# Reading a nanobody interface on a peptidylprolyl isomerase

The target is a peptidylprolyl isomerase from Heterostelium pallidum, possibly one domain of a larger protein. Its binding site is a pocket of aromatic and aliphatic side chains, bordered by loops and charged residues.

Target sequence: MGVDKVVIKAGNGIKPPKGVTVTVHYIGKLKDGTIFDNSIKKGVPYTFKLGFGKVIKGWDQGVAEMSVGEKAELTITPDLGYGARGIPGVIPGNSVLIFEVELITFK

Starting nanobody: QVQLQESGGGLVQAGGSLRLSCATSTHLSSLYGVAWFRQAPGKEREFVAVLLLFVDNTDYANSVKNRFTISRDNAKNTVYLQMNSLKPEDTAVYYCAATRGFFQYLDEKGYDNWGQGTQVTVSS

This is the structural model for those sequences.
């Protein structure tokens, strides 16, 4: 199992089907608590087409299990994240990634 | 929708240099990344270099490290790829691509907006 989801705030039960455009806010951090990005602080939610590899595999899998209005913590193993490569200078190789994600809407 | 326009391709002798440009229709600050991919005849499109704007850093394919440099000019909304010490195996169509998501920057599927491509031919 490469993605663990823990619900922080329940959504409305309506899950996004594959191929819709989802809109989220997120906070991404490493296991040690280091925050590497925060869409809320930037004030710009992120949108992407779900299930088509627009994001790391852990997001495609984890967000598909969320419902609108849900806030959840996704814990993503390296094989569903950035693998052995990581993001040089930012995310070490073989990092577990922890995202707090809020599913705002989809269309 | 972000529109991307590549320029600067051409024919060059092995060992020579070229600089590719990718003009974007939006401020670079609104993007998470701008990358270059390339496709040689009969091959799949492969990652070359990326400017990771969300963390102000860069990454390169191993085959081009120390020869290629990605950079930007925020005032012109333009990303550059300086290609030095060119080899015949660098011959390809070079594509500029942009993403608003830092999560999948090595895979072409992570990019929603692409330029038309510019041909680079390196003669031996």

Residues are numbered sequentially along each chain, not by an antibody scheme. All structures and changes in binding here come from computation, not experiment.

Each design is built on, and compared with, the best so far, called the reference. Substitutions are always in the binder. Initially, its CDR3 residues Phe102 and Phe103 lie against the pocket, while CDR2 reaches the target loop around Pro88.

## 1. Tyr32Thr/Leu52Ile/Phe102Tyr

Tyr32Thr/Leu52Ile/Phe102Tyr is a poorer predicted binder, with no reliable pose. In the reference, CDR1's Tyr32 hydrogen-bonds to target Tyr26, CDR2's Leu52 grazes target Ile87, and Phe102 packs against target Tyr26, Phe36 and Phe99. Shortening position 32 or putting a hydroxyl among those rings could hurt, but the effects cannot be separated.

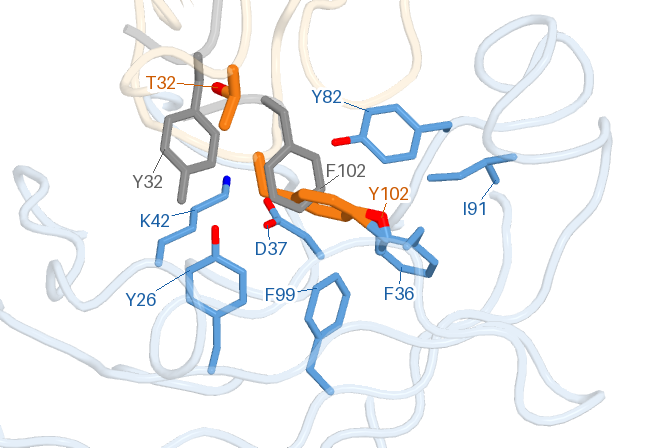
Phe102Tyr and Tyr32Thr near target Tyr26, Phe36 and Phe99, with old side chains gray, new ones orange and target residues blue. The close-ups each come from a single predicted structure, whose polar contacts are dashed; some don't hold up in repeat predictions, and the text doesn't count them.

## 2. Asp112Gln

The predicted effect of Asp112Gln is negative. In CDR3, Asp112 forms a salt bridge with target Lys54. Neutral glutamine cannot supply that charge pairing, which may be why the model finds no dependable placement.

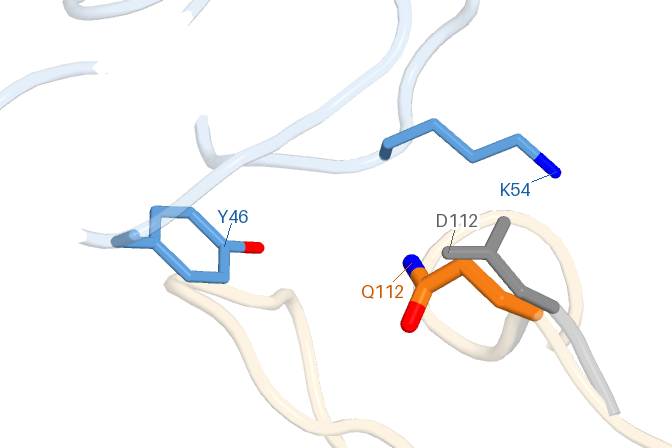
Asp112Gln overlaid on the reference pose, beside target Tyr46 and Lys54.

## 3. Arg100Lys/Phe102Ile

Arg100Lys/Phe102Ile leaves predicted binding about the same, so the reference stays. Either basic residue at CDR3 position 100 only brushes target Tyr46. Ile102 gives up the ring's packing and merely skims target Tyr26, Asp37 and Tyr82, suggesting that an aromatic residue is not essential here.

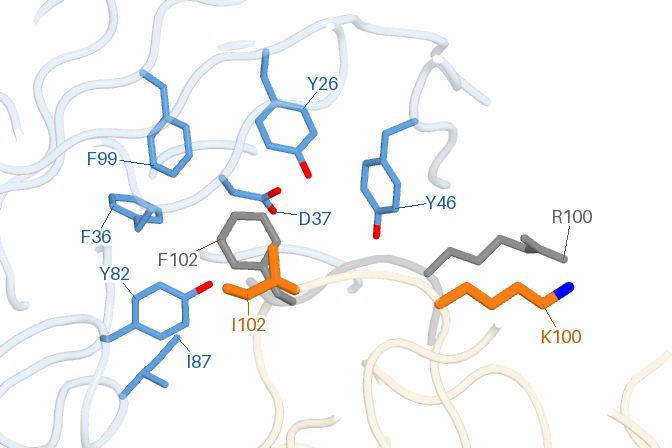
Phe102Ile and Arg100Lys with target Tyr26, Phe36, Asp37 and Tyr46.

## 4. Phe102Val/Phe103Leu/Tyr105Leu

Phe102Val/Phe103Leu/Tyr105Leu is predicted to bind more tightly and becomes the reference. The pose shifts. Where Phe103 packed only on target Val55, Leu103 reaches target Tyr46, Val55, Ile56, Trp59 and Phe99. Val102 rests on target Phe36 and Asp37, with backbone hydrogen bonds to Asp37 and Tyr82. Position 105 trades target Tyr82 and Gly86 for Ile87.

Binder Tyr32 moves its hydrogen bond to the backbone of target Phe36, and binder Asp59 loses its salt bridge to target Arg85. Smaller side chains plausibly let CDR3 sit deeper, though no single substitution can take the credit.

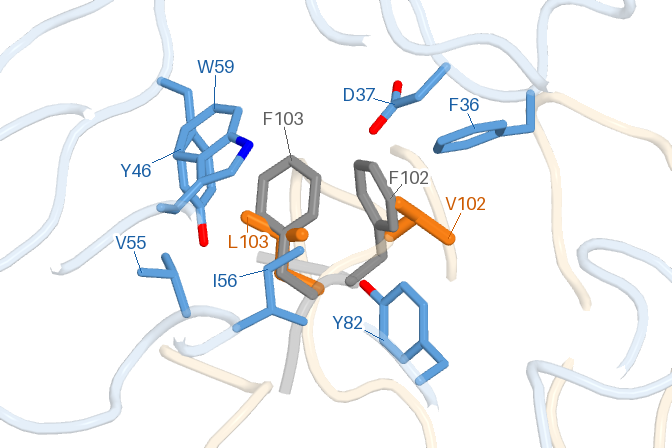
Phe102Val and Phe103Leu among target Phe36, Tyr46, Val55, Ile56 and Trp59.

## 5. Leu52Tyr

Leu52Tyr is a much poorer predicted binder. Leu52 makes only glancing contact with target Val90, and the tyrosine variant cannot be placed with confidence. The larger ring may be hard to accommodate in this background, but the contacts do not establish why.

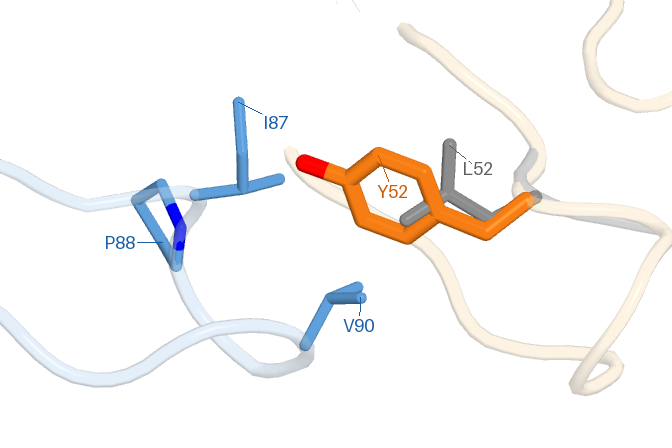
Leu52Tyr superimposed on the reference pose near target Ile87, Pro88 and Val90.

## 6. Phe54Leu

With Phe54Leu, the predicted effect is strongly negative. This CDR2 ring spreads across target Phe36, Asp37, Asn38, Lys41 and Lys42. Leucine keeps the hydrophobicity but lacks the broad, flat face, a likely reason no convincing pose emerges.

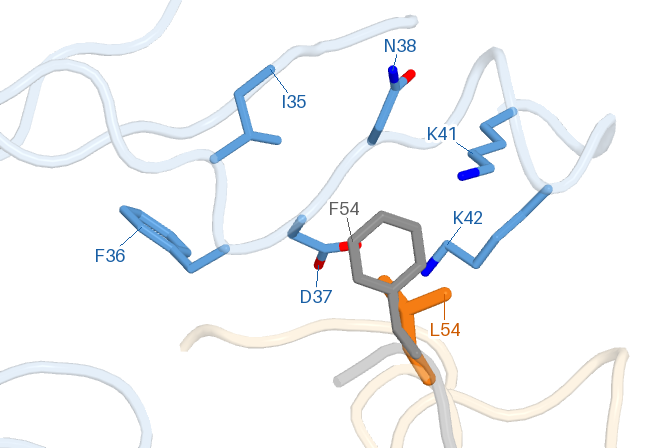
Phe54Leu beside target Phe36, Asp37, Asn38, Lys41 and Lys42.

## 7. Tyr32Asp

Tyr32Asp is predicted to bind far more weakly, and its pose is uncertain. Tyr32 hydrogen-bonds to the backbone of target Phe36 and packs on target Asp37 and Lys42. Aspartate brings a negative charge near Asp37, so repulsion may matter more than the missing ring.

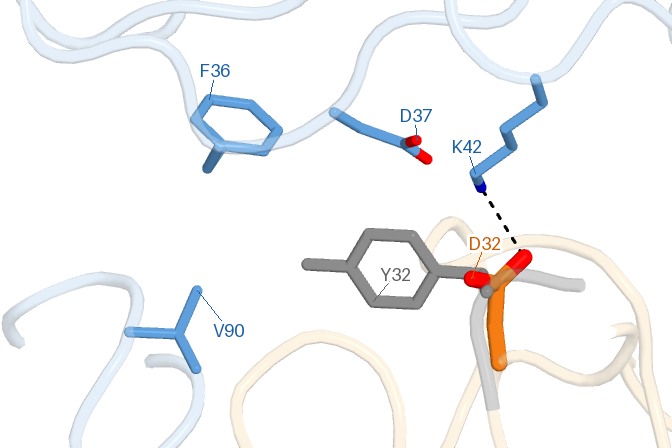
Tyr32Asp with target Phe36, Asp37 and Lys42.

## 8. Phe54Val

Phe54Val also gives a much poorer predicted binder, without a trustworthy pose. Valine is shorter than leucine and presumably covers even less of the target surface between Phe36 and Lys42. Hydrophobicity alone seems insufficient here.

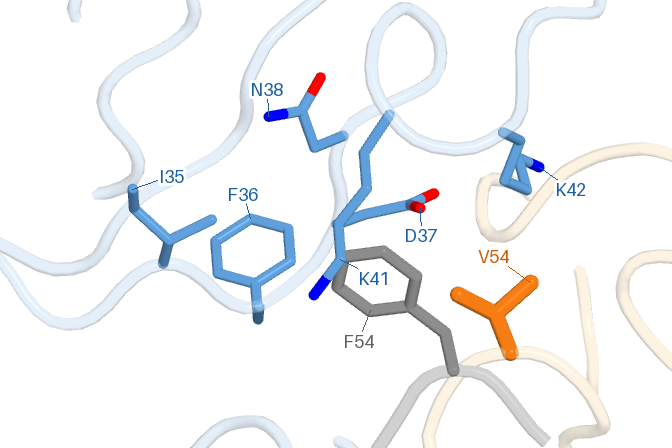
Phe54Val next to target Ile35, Phe36, Asp37 and Lys42.

## 9. Gly101Ser

Gly101Ser is predicted to bind much more tightly and is carried forward. Glycine at this CDR3 position hardly engages target Tyr26, Asp37 or Tyr46. Serine hydrogen-bonds to the first two and packs on the third, so its small hydroxyl group appears to satisfy polar partners within the pocket.

Binder Leu103 also gains packing on target Tyr26 and a backbone-to-backbone hydrogen bond with target Ile56, while binder Phe54 reaches target Ile35. Binder Tyr32 and Arg100 give up packing on target Lys42 and Val44, respectively.

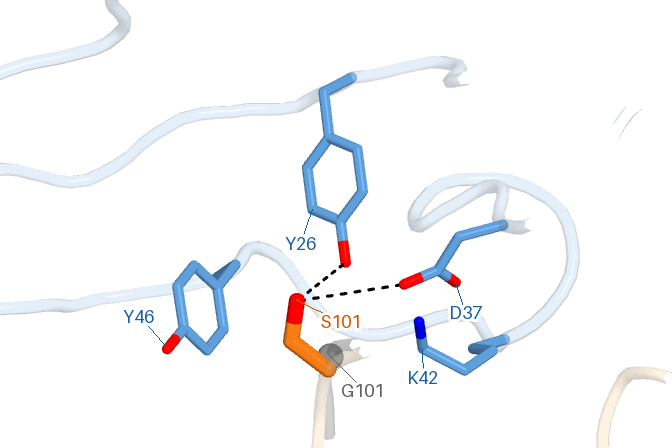
Gly101Ser among target Tyr26, Asp37 and Tyr46.

## 10. Gln104Arg

For Gln104Arg, the predicted effect is negative. In CDR3, Gln104 both packs on and hydrogen-bonds to target Tyr46. Arginine keeps the packing and reaches target Lys54, bonding to its backbone instead. Binder Ser101 loses its bond to target Asp37, so the new contact may come at the expense of pocket fit.

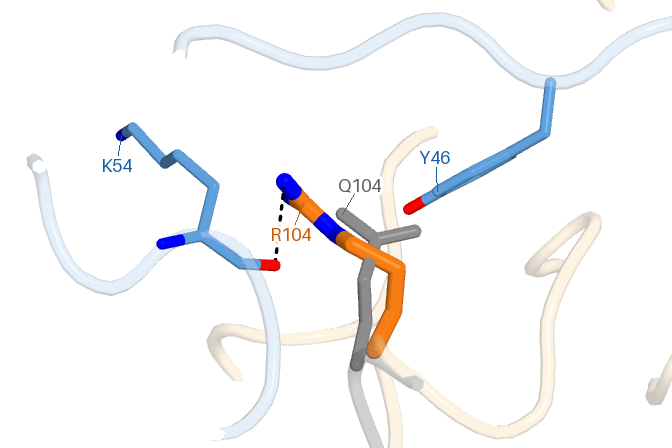
Gln104Arg beside target Tyr46 and Lys54.

## 11. Arg100Ser/Leu103Phe/Gln104Ser

Arg100Ser/Leu103Phe/Gln104Ser is predicted to bind more weakly. Ser100 keeps a backbone hydrogen bond to target Lys42, but neither new serine holds target Tyr46. Phe103 stays in the pocket yet loses target Tyr26, Phe99 and the backbone bond with Ile56. Binder Ser101 also loses its hydrogen bonds. The loop seems less well seated, with the blame impossible to apportion.

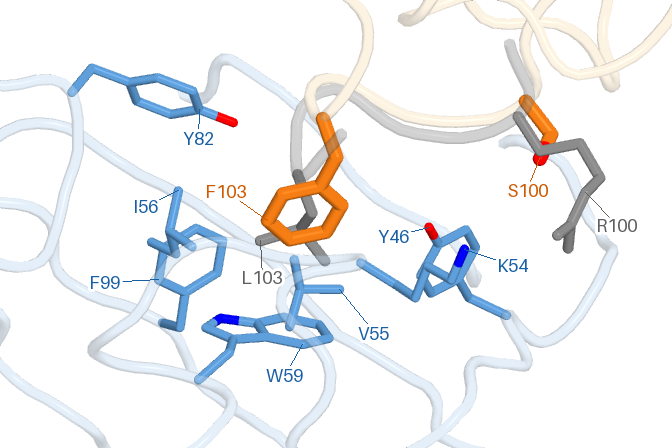
Leu103Phe and Arg100Ser with target Tyr46, Ile56, Trp59 and Phe99.

## 12. Leu52Tyr/Leu106Pro

Leu52Tyr/Leu106Pro is a better predicted binder and takes over as the reference. Both leucines were only marginally in contact. Now Tyr52 packs on target Ile87 and Val90, and CDR3's Pro106 on target Tyr82. Binder Asn57 gains a hydrogen bond to the backbone of target Gly89.

Leu52Tyr alone was strongly unfavorable in design 5, before Ser101 was present. That serine, or proline's restriction of the loop, may help the ring fit, but neither explanation is tested separately.

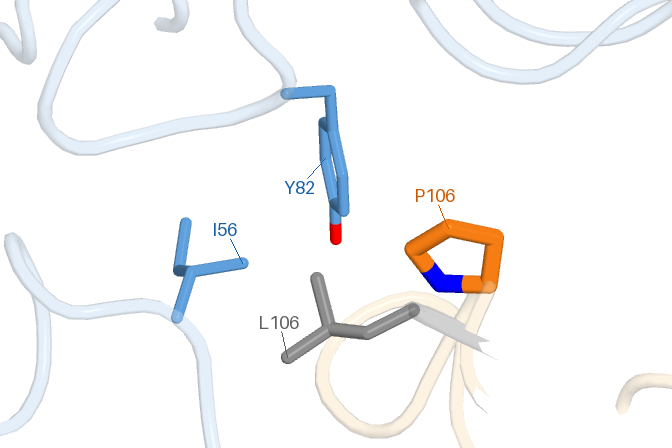
Leu106Pro near target Ile56 and Tyr82.

## 13. Leu103Tyr/Gln104Asp

Predicted binding is far weaker with Leu103Tyr/Gln104Asp, and no credible pose is found. Tyrosine brings bulk and a hydroxyl to the hydrophobic space that Leu103 fills. Aspartate is charged and may be too short to reproduce Gln104's hold on target Tyr46. Either could be responsible.

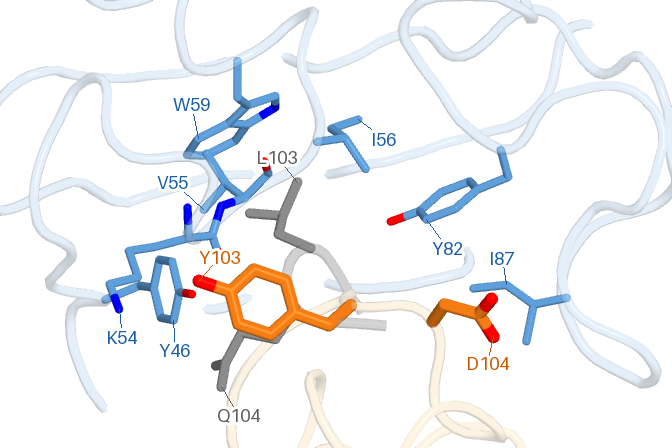
Leu103Tyr and Gln104Asp laid over the reference pose, with target Tyr46, Val55, Ile56 and Trp59.

## 14. Asn57Asp

Asn57Asp has a strongly negative predicted effect, leaving the placement unresolved. In CDR2, Asn57 packs on target Gly89 and hydrogen-bonds to its backbone. Aspartate has nearly the same shape but lacks the amide donor, and would be repelled if the partner is a carbonyl oxygen.

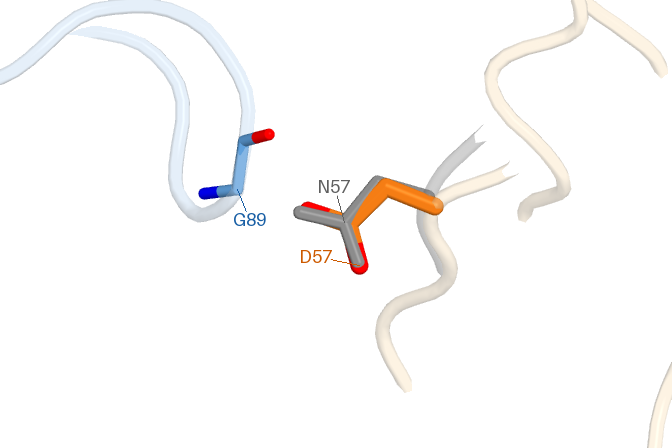
Asn57Asp overlaid on the reference pose at target Gly89.

## 15. Tyr52Phe/Phe54Ala/Ser101Arg

Tyr52Phe/Phe54Ala/Ser101Arg is a far poorer predicted binder and has no dependable pose. It removes a hydroxyl from the ring lying on target Ile87 and Val90, strips away binder Phe54's broad packing surface, and puts a long cation where serine bonds to target Tyr26 and Asp37. The last two look most disruptive, though that is inference.

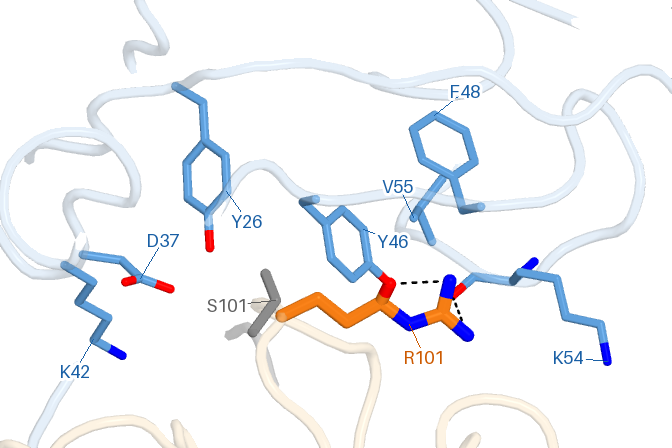
Ser101Arg near target Tyr26, Asp37 and Tyr46.

## 16. Asn57Gln/Leu103Tyr

Asn57Gln/Leu103Tyr is predicted to bind much more weakly. The longer Gln57 only brushes target Gly89, losing the hydrogen bond. Tyr103 retains just target Val55 from leucine's extensive packing, and binder Arg100 and Ser101 lose contacts too. As in design 13, tyrosine looks ill suited to the pocket, but again it is not the only change.

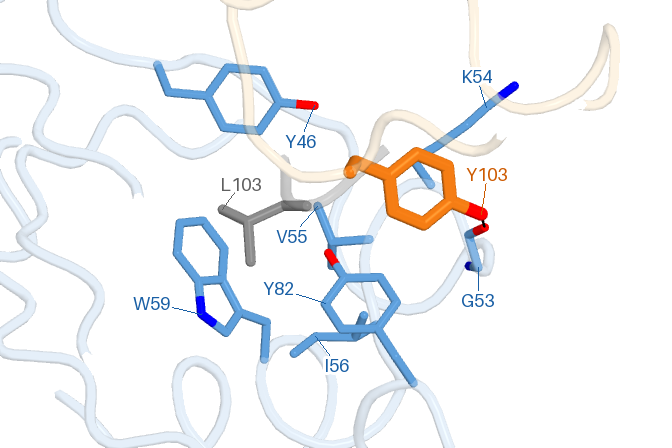
Leu103Tyr with target Tyr46, Val55, Ile56 and Trp59.

## 17. Ser29Asp/Tyr32Gly

The predicted effect of Ser29Asp/Tyr32Gly is roughly neutral, and the pair is not kept. CDR1 position 29 grazes target Lys42 either way. Gly32 gives up tyrosine's contacts with target Phe36 and Asp37, while binder Leu103 gains a backbone bond to target Tyr82 and binder Pro106 reaches target Ile87. These gains may compensate. The ring is apparently dispensable here, consistent with charge being the problem in design 7.

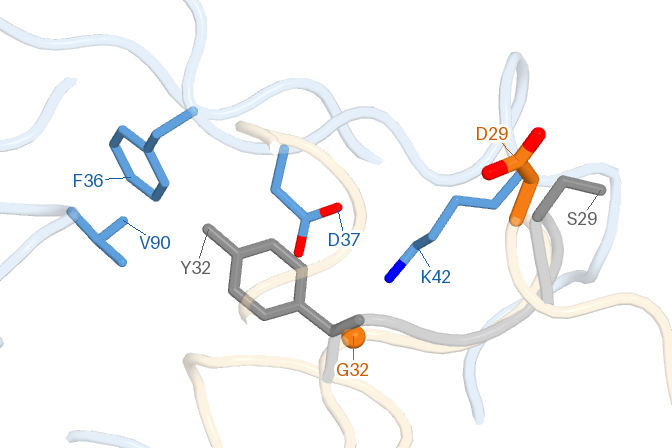
Tyr32Gly and Ser29Asp near target Phe36, Asp37 and Lys42.

## 18. Leu105Glu

Leu105Glu is a poorer predicted binder. Leucine packs on target Ile87, whereas glutamate finds no stable partner, even with target Arg85 nearby. Binder Arg100, Ser101 and Gln104 each lose hydrogen bonding, although Leu103 gains a backbone bond to target Tyr82. The hydrophobic contact probably helps steady CDR3.

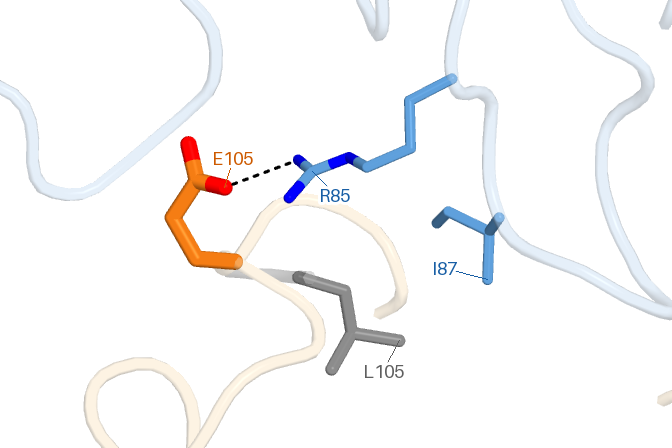
Leu105Glu beside target Arg85 and Ile87.

## 19. Phe54Trp/Arg100His/Leu105Tyr

Phe54Trp/Arg100His/Leu105Tyr is predicted to bind far more weakly. Trp54 covers much the same surface as phenylalanine and adds a hydrogen bond to the backbone of target Phe36, but binder Tyr32 and Val55 lose their packing on that residue. His100 lacks arginine's bond to the backbone of target Thr47. Tyr105 moves from target Ile87 to Ile56, and binder Gln104 loses its bond to target Tyr46. Larger rings may displace their neighbors, though the contacts do not fully explain so large a drop.

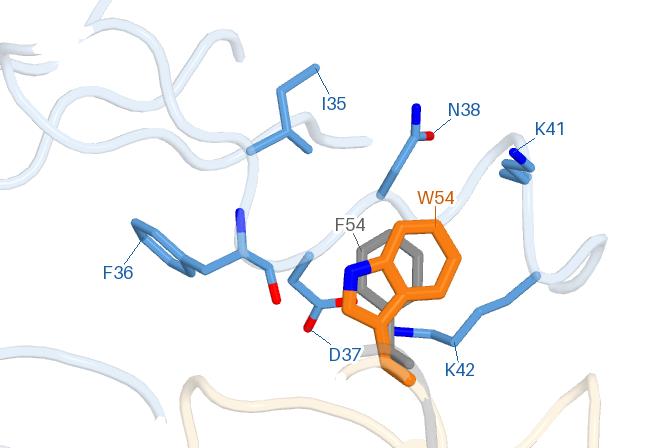
Phe54Trp against target Phe36, Asp37, Asn38, Lys41 and Lys42.

## What the predictions favor

The best overall is design 12, carrying Leu52Tyr/Gly101Ser/Phe102Val/Phe103Leu/Tyr105Leu/Leu106Pro. It is a much better predicted binder than the start, with a confidently modelled interface.

Final sequence: QVQLQESGGGLVQAGGSLRLSCATSTHLSSLYGVAWFRQAPGKEREFVAVLYLFVDNTDYANSVKNRFTISRDNAKNTVYLQMNSLKPEDTAVYYCAATRSVLQLPDEKGYDNWGQGTQVTVSS

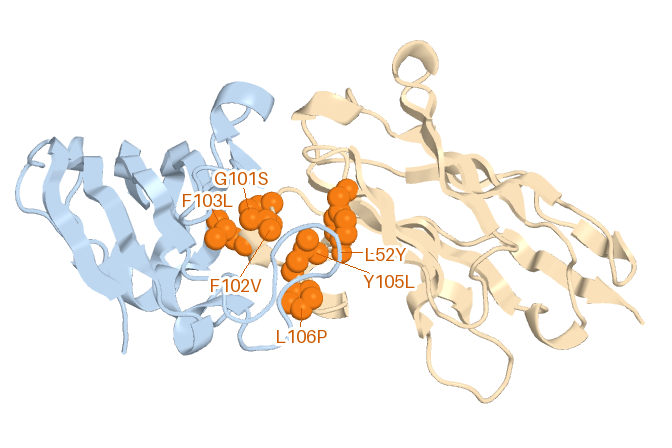
The final complex, with the target pale blue, the binder pale orange and side chains that differ from the start as orange spheres.

The predictions favor a compact CDR3 seated in the pocket. Leu103 fills the space around target Val55, Ile56 and Trp59, with Val102 alongside. Ser101, the clearest single gain, offers a small hydroxyl to target Tyr26 and Asp37. Binder Arg100 and Gln104 hold target Tyr46, hydrophobic Leu105 covers target Ile87, and Pro106 rests on target Tyr82.

In CDR2, they favor phenylalanine at 54 across the target's Ile35 to Lys42 stretch, and asparagine at 57 against target Gly89. Tyrosine at 52 is favored only in the context of the final CDR3.

Avoid small aliphatic replacements at binder position 54, acids at 32, 57 or 105, and arginine at 104. Aromatic residues at 103 also look unfavorable, although they were only tested in combination. Be wary of neutralizing binder Asp112, which weakened predicted binding in the starting design.